Shaping a minibinder against the bacterial UPF0102 protein HND56_10485

The starting design is a 74-residue minibinder that lays two helices against a largely helical face of its target, the bacterial UPF0102 protein HND56_10485. All structures and effects on binding described here are computed predictions, not laboratory measurements.

Target sequence: MTARRTEKQRDKRGFWRKGYFAEEFCRFYLLLHGYRILAHRYKTRLGEIDLIARRGGQIAFIEVKARKTSQGGSEAVQEKSMRRIDNAAKIFLAAHPKHGNCDMRFDVMVVTSFLKRPDWYKNAWQSR

Starting binder: MRRRRRLSRRTRRRILRFIAKPLRPLLAVARRLASPSGSSSAEEREEASELLLFYSRLIAMAIEFLQEDREARQ

The two are predicted to dock like this:
Amino acid sequence: MTARRTEKQRDKRGFWRKGYFAEEFCRFYLLLHGYRILAHRYKTRLGEIDLIARRGGQIAFIEVKARKTSQGGSEAVQEKSMRRIDNAAKIFLAAHPKHGNCDMRFDVMVVTSFLKRPDWYKNAWQSR
Amino acid sequence: MRRRRRLSRRTRRRILRFIAKPLRPLLAVARRLASPSGSSSAEEREEASELLLFYSRLIAMAIEFLQEDREARQ
């Protein structure tokens, strides 16, 4: 019987650089801009949202992307992902009615380097 | 020249708590790097260095924002 080292430790190191750091960087950047973080990796049966943040009467449902470069202003979110985020946002608001009067916003934040601010695309799509 | 909104006291406290969060892991990393013994692998030292750089960047950004807020209050 051999103890098996999982490839998860190698993936964790890469994940540390791209996924985890990117979300933590965006969370901090939102705090600097006066947002309160309401949820991180909010999961529902119908979808998941990377960050949910509020400032005043605005609530933002945010998709975080880590990339080597920002590929123009059109940082497309796949249609399937839009629907999943939209569904999770509705569930979040139903579960937290104190935010029900907020103006909803769906944003994309793209992290290409921790030496510069994230590219922040506000209102990247609209929910129907 | 657009006036930036000044940070509330609550927001300043949140920023400061967020900066304080990495101090323990940064201290642990600094102690490992200061030790000449080979208790850490090269992989562990590289990961520690990446953590130090990342949190140092966050702290620098927070200081810049807090300095801008202090100047806006004068």

From the binder's first helix, Ile15, Phe18 and Ile19 cover the target's Phe28, Leu31 and Leu32, with Phe18 also lying against target Glu24 and Arg27. From the second, Leu51, Phe54, Leu58, Met61, Ala62 and Phe65 follow a hydrophobic strip that includes target Phe21, Phe25, Phe28 and Leu32. Binder Glu46 and Glu50 form salt bridges with target Arg13 and Arg17, respectively.

What happens when this binder takes the mutations Pro22Tyr/Ala42Glu/Glu50Phe? Predicted binding is much stronger, and the mutant becomes the running best. Position 50 gives up its salt bridge to target Arg17 and sets a ring against target Phe21 and Phe114, while positions 22 and 42 have no steady contact before or after. The pose shifts: binder Glu64 pairs with target Arg117, binder Phe65 reaches target Tyr29 and Arg117, and binder Ile19 slips off target Phe28. The new aromatic cluster is a plausible cause, though the three mutations cannot be separated.

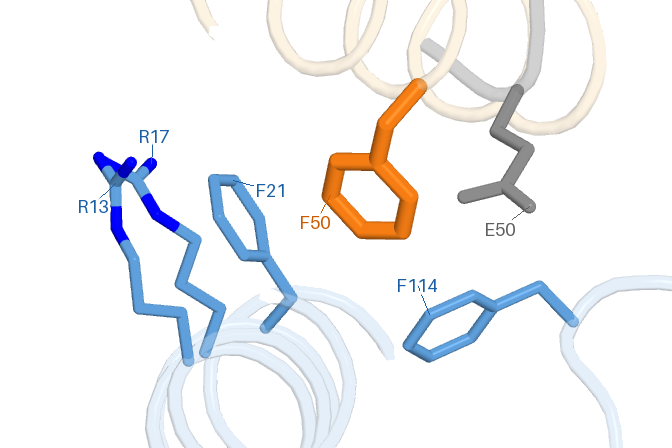
Glu50Phe, with the old side chain in gray, the new one in orange, and target Arg13, Arg17, Phe21 and Phe114 in blue. Here and below, any dashes link polar atoms that lie close in one sampled model; the discussion ignores those that don't recur across predictions.

And the opposite kind of exchange, a ring for an acid, in Phe18Asp? The predicted effect is strongly positive, and the mutation is carried forward. In the running best, the ring touches only target Phe28. Aspartate keeps that contact and adds a salt bridge to target Arg27, while binder Arg14 and Ile15 settle onto target Leu31 and Ile15 also reaches target Phe28. A short acid probably suits this charged border and lets the helix sit more snugly.

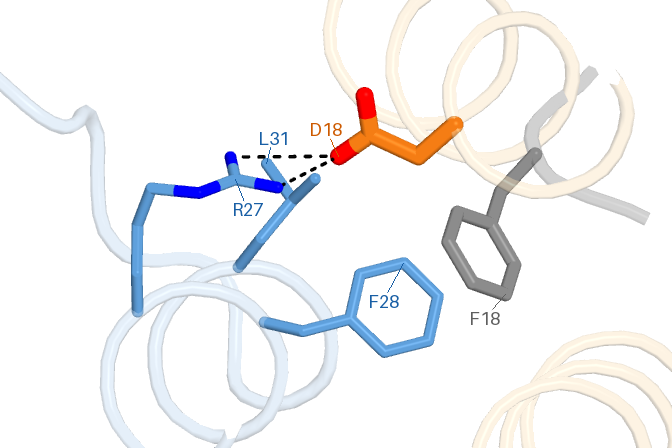
Phe18Asp beside target Arg27, Phe28 and Leu31.

How does Arg10Asp/Ile15Phe/Phe54Lys fare? Predicted binding is far weaker, so the running best stands. No reliable pose emerges, leaving only the old contacts to reason from. Binder Arg10 lies near target Arg36, Ile15 fits among target Phe28, Leu31 and Leu32, and Phe54 rests on target Phe21, Glu24 and Phe114. Crowding at position 15 or a charge among the rings at position 54 could be responsible.

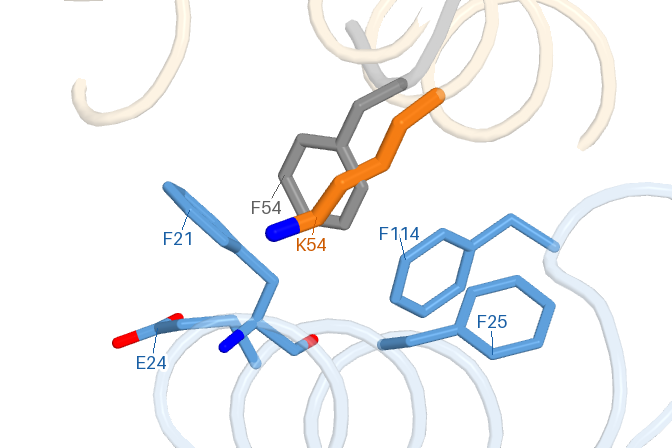
Phe54Lys with target Phe21, Glu24, Phe25 and Phe114.

What would you expect from Arg10Lys/Leu51Pro? The predicted effect is strongly negative. Position 10 moves clear of target Arg36, but position 51 loses its hold on target Phe21. Binder Ile15 also leaves target Phe28, and binder Leu53 leaves target Leu115. Proline cannot donate a backbone hydrogen bond, so a distorted second helix is a reasonable guess.

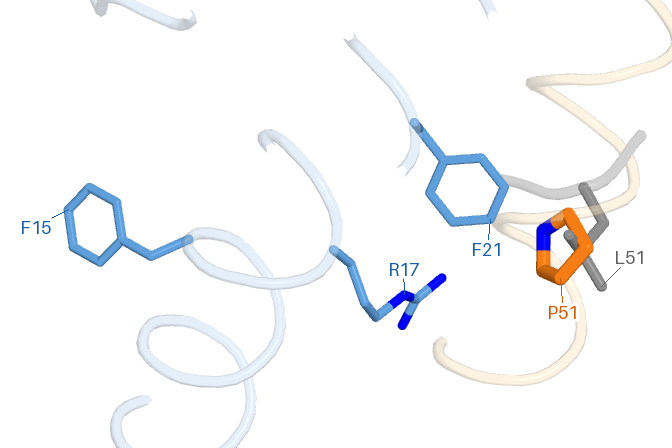
Leu51Pro near target Phe15, Arg17 and Phe21.

Does Glu43Ile make a difference? Predicted binding is essentially unchanged, and the mutation is not kept. The glutamate has no steady partner, and isoleucine only grazes target Arg10, presumably burying too little surface to matter.

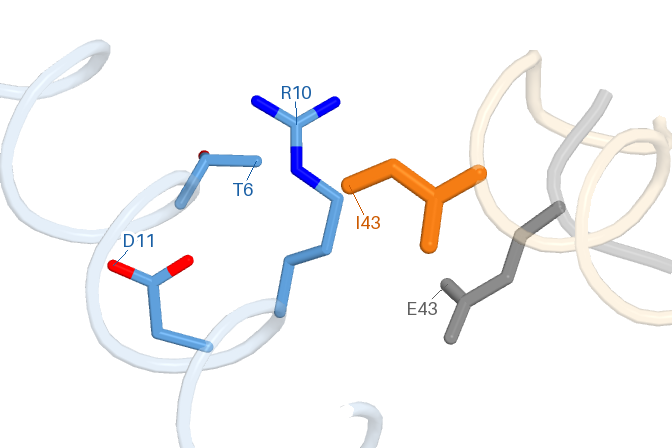
Glu43Ile with target Thr6, Arg10 and Asp11.

What about adding a hydroxyl with Phe65Tyr? The predicted effect is about neutral, so phenylalanine stays. Both rings lie against target Leu32 and His33, and tyrosine adds a hydrogen bond to that histidine. Such a bond may do little more than replace those the two groups would make with water.

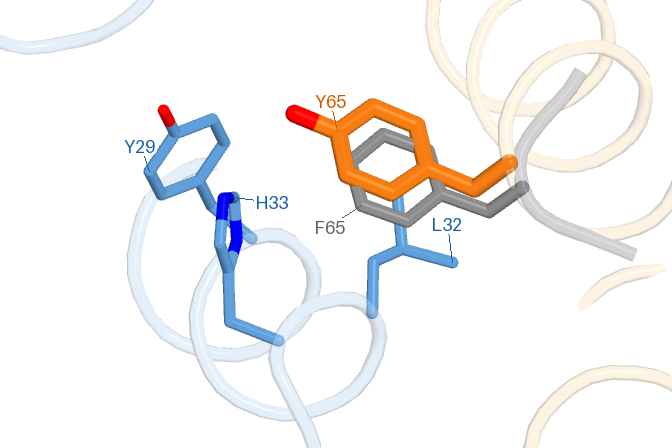
Phe65Tyr alongside target Tyr29, Leu32 and His33.

Which way does Arg14Met/Leu58Ile go? Predicted binding is weaker, and the pair is dropped. Position 14 still touches target Leu31, and position 58 still meets target Phe25 and Phe28. Elsewhere, binder Tyr22 loses the hydrogen bond to target Arg27 and the contact with target Phe28 that it has in the running best. Binder Arg57 trades target Leu115 for Phe25, and binder Leu53 and Met61 gain contacts. Either mutation might nudge the helices, isoleucine by branching closer to the backbone.

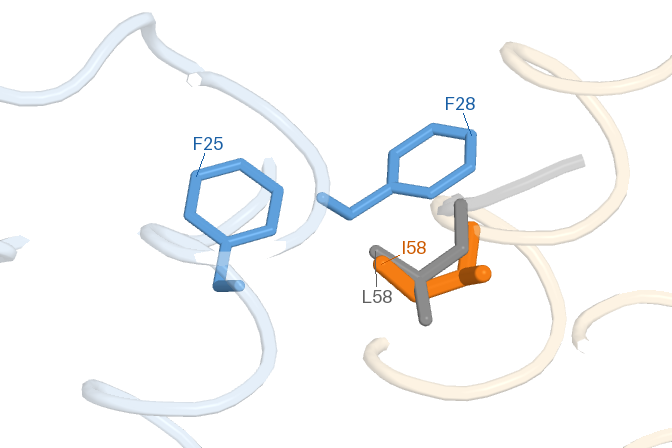
Leu58Ile facing target Phe25 and Phe28.

What if a charge is reversed, as in Glu43Arg? Predicted binding stays about level, and glutamate remains. Where the acid has no lasting contact, arginine merely brushes target Glu7. Since acidic, hydrophobic and basic side chains fare alike, position 43 appears to lie outside the working interface.

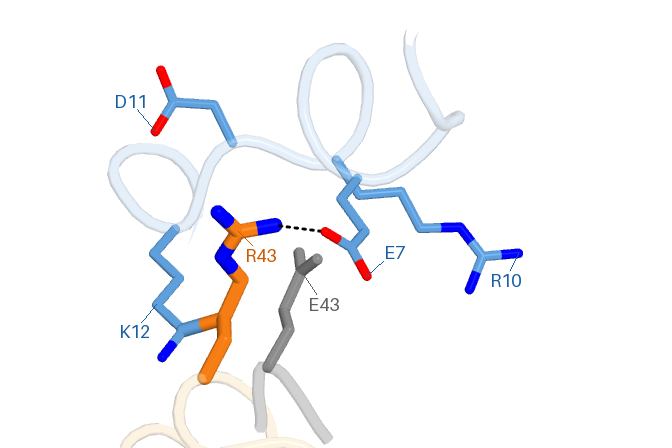
Glu43Arg with target Glu7, Arg10, Asp11 and Lys12.

How do Ile15Leu/Tyr22His/Glu46Asn act together? Their predicted effect is large and negative. Binder Leu15 retains target Phe28 and Leu32 but misses Leu31, which binder Asp18 now touches. His22 keeps tyrosine's hydrogen bond to target Glu24 without reaching target Arg27 or Phe28. Position 46 is unengaged either way, while binder Leu53 and Arg57 lose packing against target Leu115 and Phe114. A poorer fit at positions 15 and 22 seems the likeliest explanation.

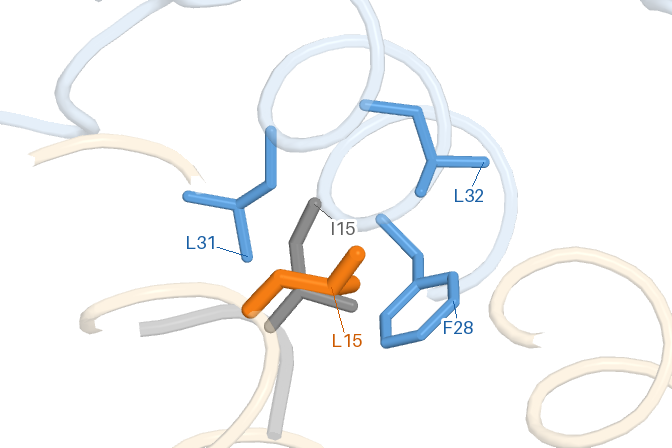
Ile15Leu with target Phe28, Leu31 and Leu32.

What does Leu7Lys do in the loop before the binder's first helix? It makes predicted binding weaker, so leucine stays. Leucine lightly touches target Leu31, Leu32 and Gly34, whereas lysine finds no steady partner. Binder Phe65 loses target His33, and binder Arg5 moves away from target Arg55. Even light hydrophobic contact may help seat this end of the binder.

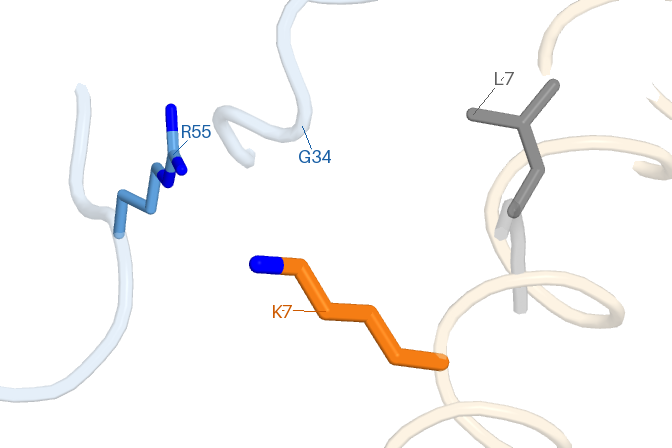
Leu7Lys with target Gly34 and Arg55, the old binder overlaid on the new pose.

Where does Thr11Ile/Glu46Ala lead? Predicted binding is stronger, and this mutant becomes the running best. Threonine only skims target Leu31, but isoleucine nestles against target Leu31, Gly34 and Arg36. Position 46 has no steady contact in either form. The contacts point to wider nonpolar coverage at position 11, although alanine's preference for helices could also contribute.

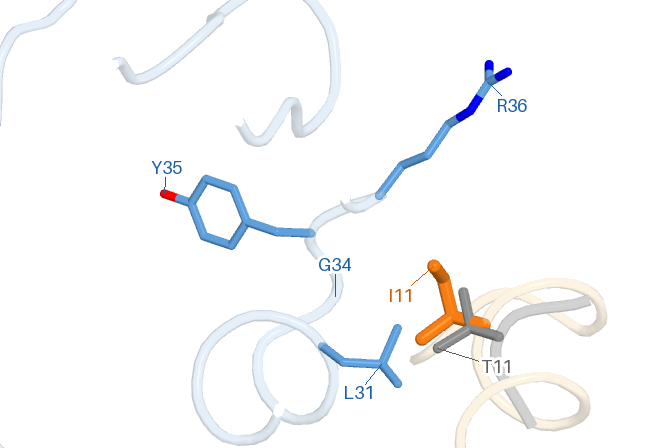
Thr11Ile beside target Leu31, Gly34, Tyr35 and Arg36.

What follows from Arg10Glu? The predicted effect is negligible, and arginine is retained. The mutation removes a positive charge near target Arg36, and binder Arg5 no longer sits by target Arg55, but the glutamate forms no salt bridge. These like charges probably cost little, since flexible side chains can turn toward water.

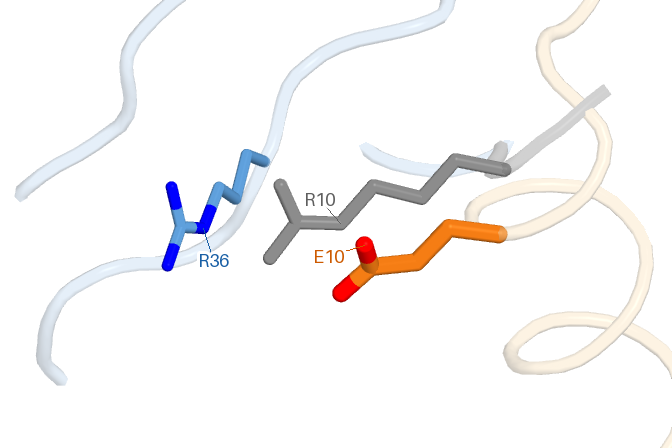
Arg10Glu and target Arg36.

How would you call Ile19Lys/Phe50Met/Phe54Trp? Predicted binding is much weaker, and the binder cannot be placed with confidence. In the running best, Ile19 just reaches target Phe28, while Phe50 and Phe54 share target Phe21 and Phe114. Removing one ring and enlarging the other may spoil that cluster, but the new lysine cannot be ruled out.

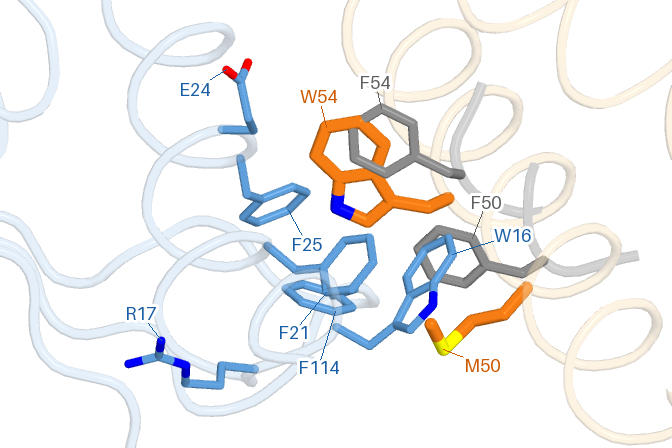
Phe54Trp and Phe50Met with target Trp16, Arg17, Phe21, Glu24, Phe25 and Phe114.

Back in the binder's loop, what comes of Arg6Ile? Predicted binding hardly moves, and the mutation is left behind. Neither side chain holds on to the target, which suggests that position 6 contributes little. Binder Ile11 loses its contact with target Arg36 at no evident cost.

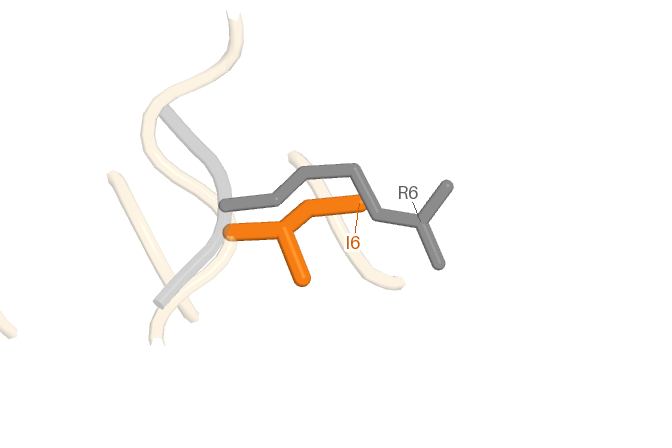
Arg6Ile, with no target residue near enough to draw.

And what of Ala62Glu? The predicted effect is strongly negative, so alanine stays. Its methyl group sits against target Phe28, whereas glutamate makes no steady contact and the binder adopts a different pose. There is probably neither room for the longer side chain nor a partner for its charge where the helix passes this ring.

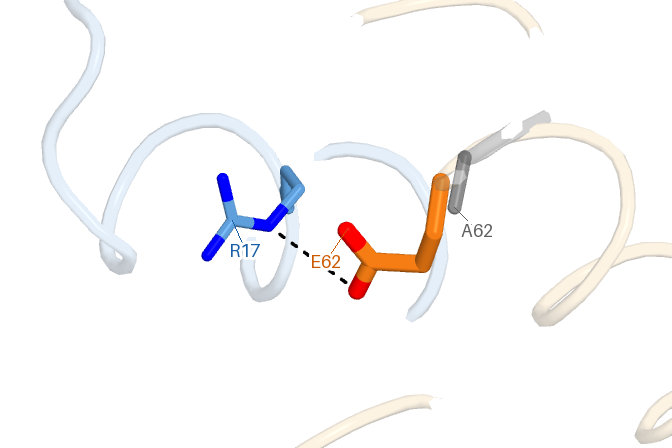
Ala62Glu with target Arg17, the old binder overlaid on the new pose.

What does the combination Arg14Phe/Phe54Met/Leu58Tyr bring? It gives far weaker predicted binding, with no trustworthy pose. Beforehand, binder Arg14 leans on target Leu31, Phe54 spans target Phe21, Glu24, Phe25 and Phe114, and Leu58 meets target Phe25 and Phe28. The replacements are all largely nonpolar, which suggests that shape matters too, though no single mutation can be blamed.

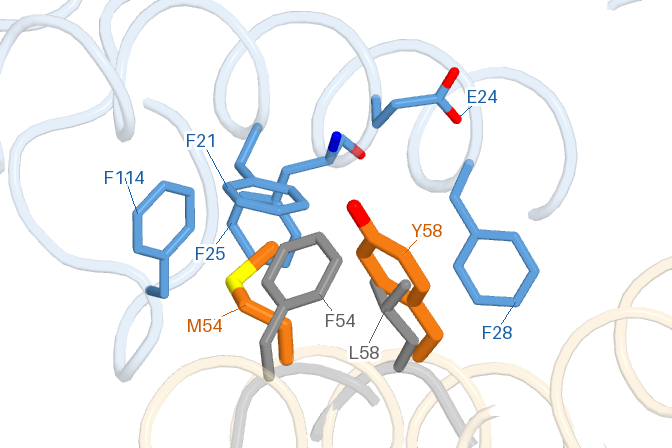
Phe54Met and Leu58Tyr with target Phe21, Glu24, Phe25, Phe28 and Phe114.

How does the binder respond to Arg5Asp/Tyr22Leu/Leu58Asp? Predicted binding is much weaker, the pose is uncertain, and the running best holds. Losing Arg5 removes a like charge near target Arg55, but leucine cannot make Tyr22's hydrogen bonds to target Glu24 and Arg27, and Asp58 would press a charge against target Phe25 and Phe28. Either cost could plausibly outweigh the relief.

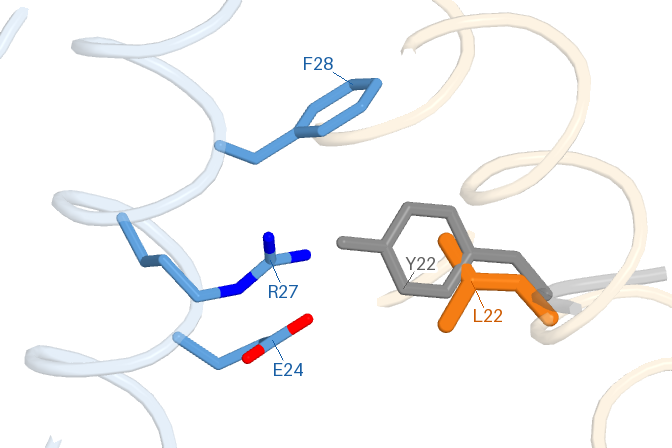
Tyr22Leu with target Glu24, Arg27 and Phe28, the mutant overlaid on the earlier design's pose.

The best design overall carries Thr11Ile/Phe18Asp/Pro22Tyr/Ala42Glu/Glu46Ala/Glu50Phe. Its predicted binding is far stronger than that of the start, and its interface is modelled with confidence.

Final binder: MRRRRRLSRRIRRRILRDIAKYLRPLLAVARRLASPSGSSSEEERAEASFLLLFYSRLIAMAIEFLQEDREARQ

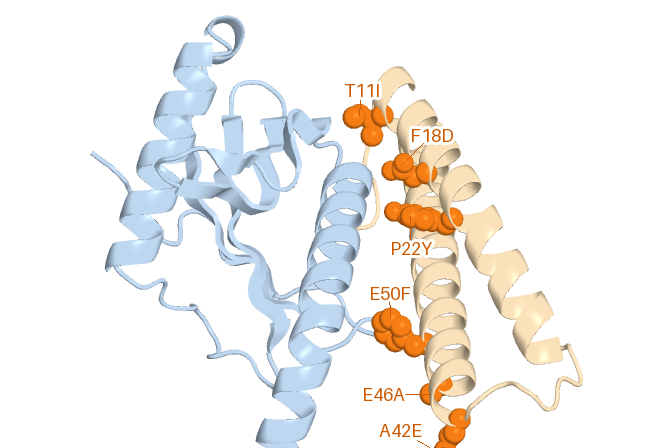
The whole final complex, with the target pale blue, the binder pale orange, and side chains that differ from the start as orange spheres.

So what does this target want from a binder? The predictions favor closely fitted nonpolar side chains along its hydrophobic strip. On the binder's second helix, that means Phe50, Leu51 and Phe54 around target Phe21 and Phe114, Leu58 and Met61 over target Phe25, a small Ala62 against target Phe28, and either phenylalanine or tyrosine at position 65. On the first helix, Ile11 and Ile15 cover the patch around target Leu31.

At the strip's charged border, the predictions favor polar partners: binder Asp18 for target Arg27, the one gain traced to a single mutation, along with Tyr22 for target Glu24 and Arg27. They disfavor an acid at binder position 62 and lysine in place of Leu7. Proline at position 51 and replacements of Ile15, Tyr22, Phe54 or Leu58 also look risky, though that evidence comes only from combined mutations. At binder positions 6, 10 and 43, the single mutations tried leave predicted binding about where it is.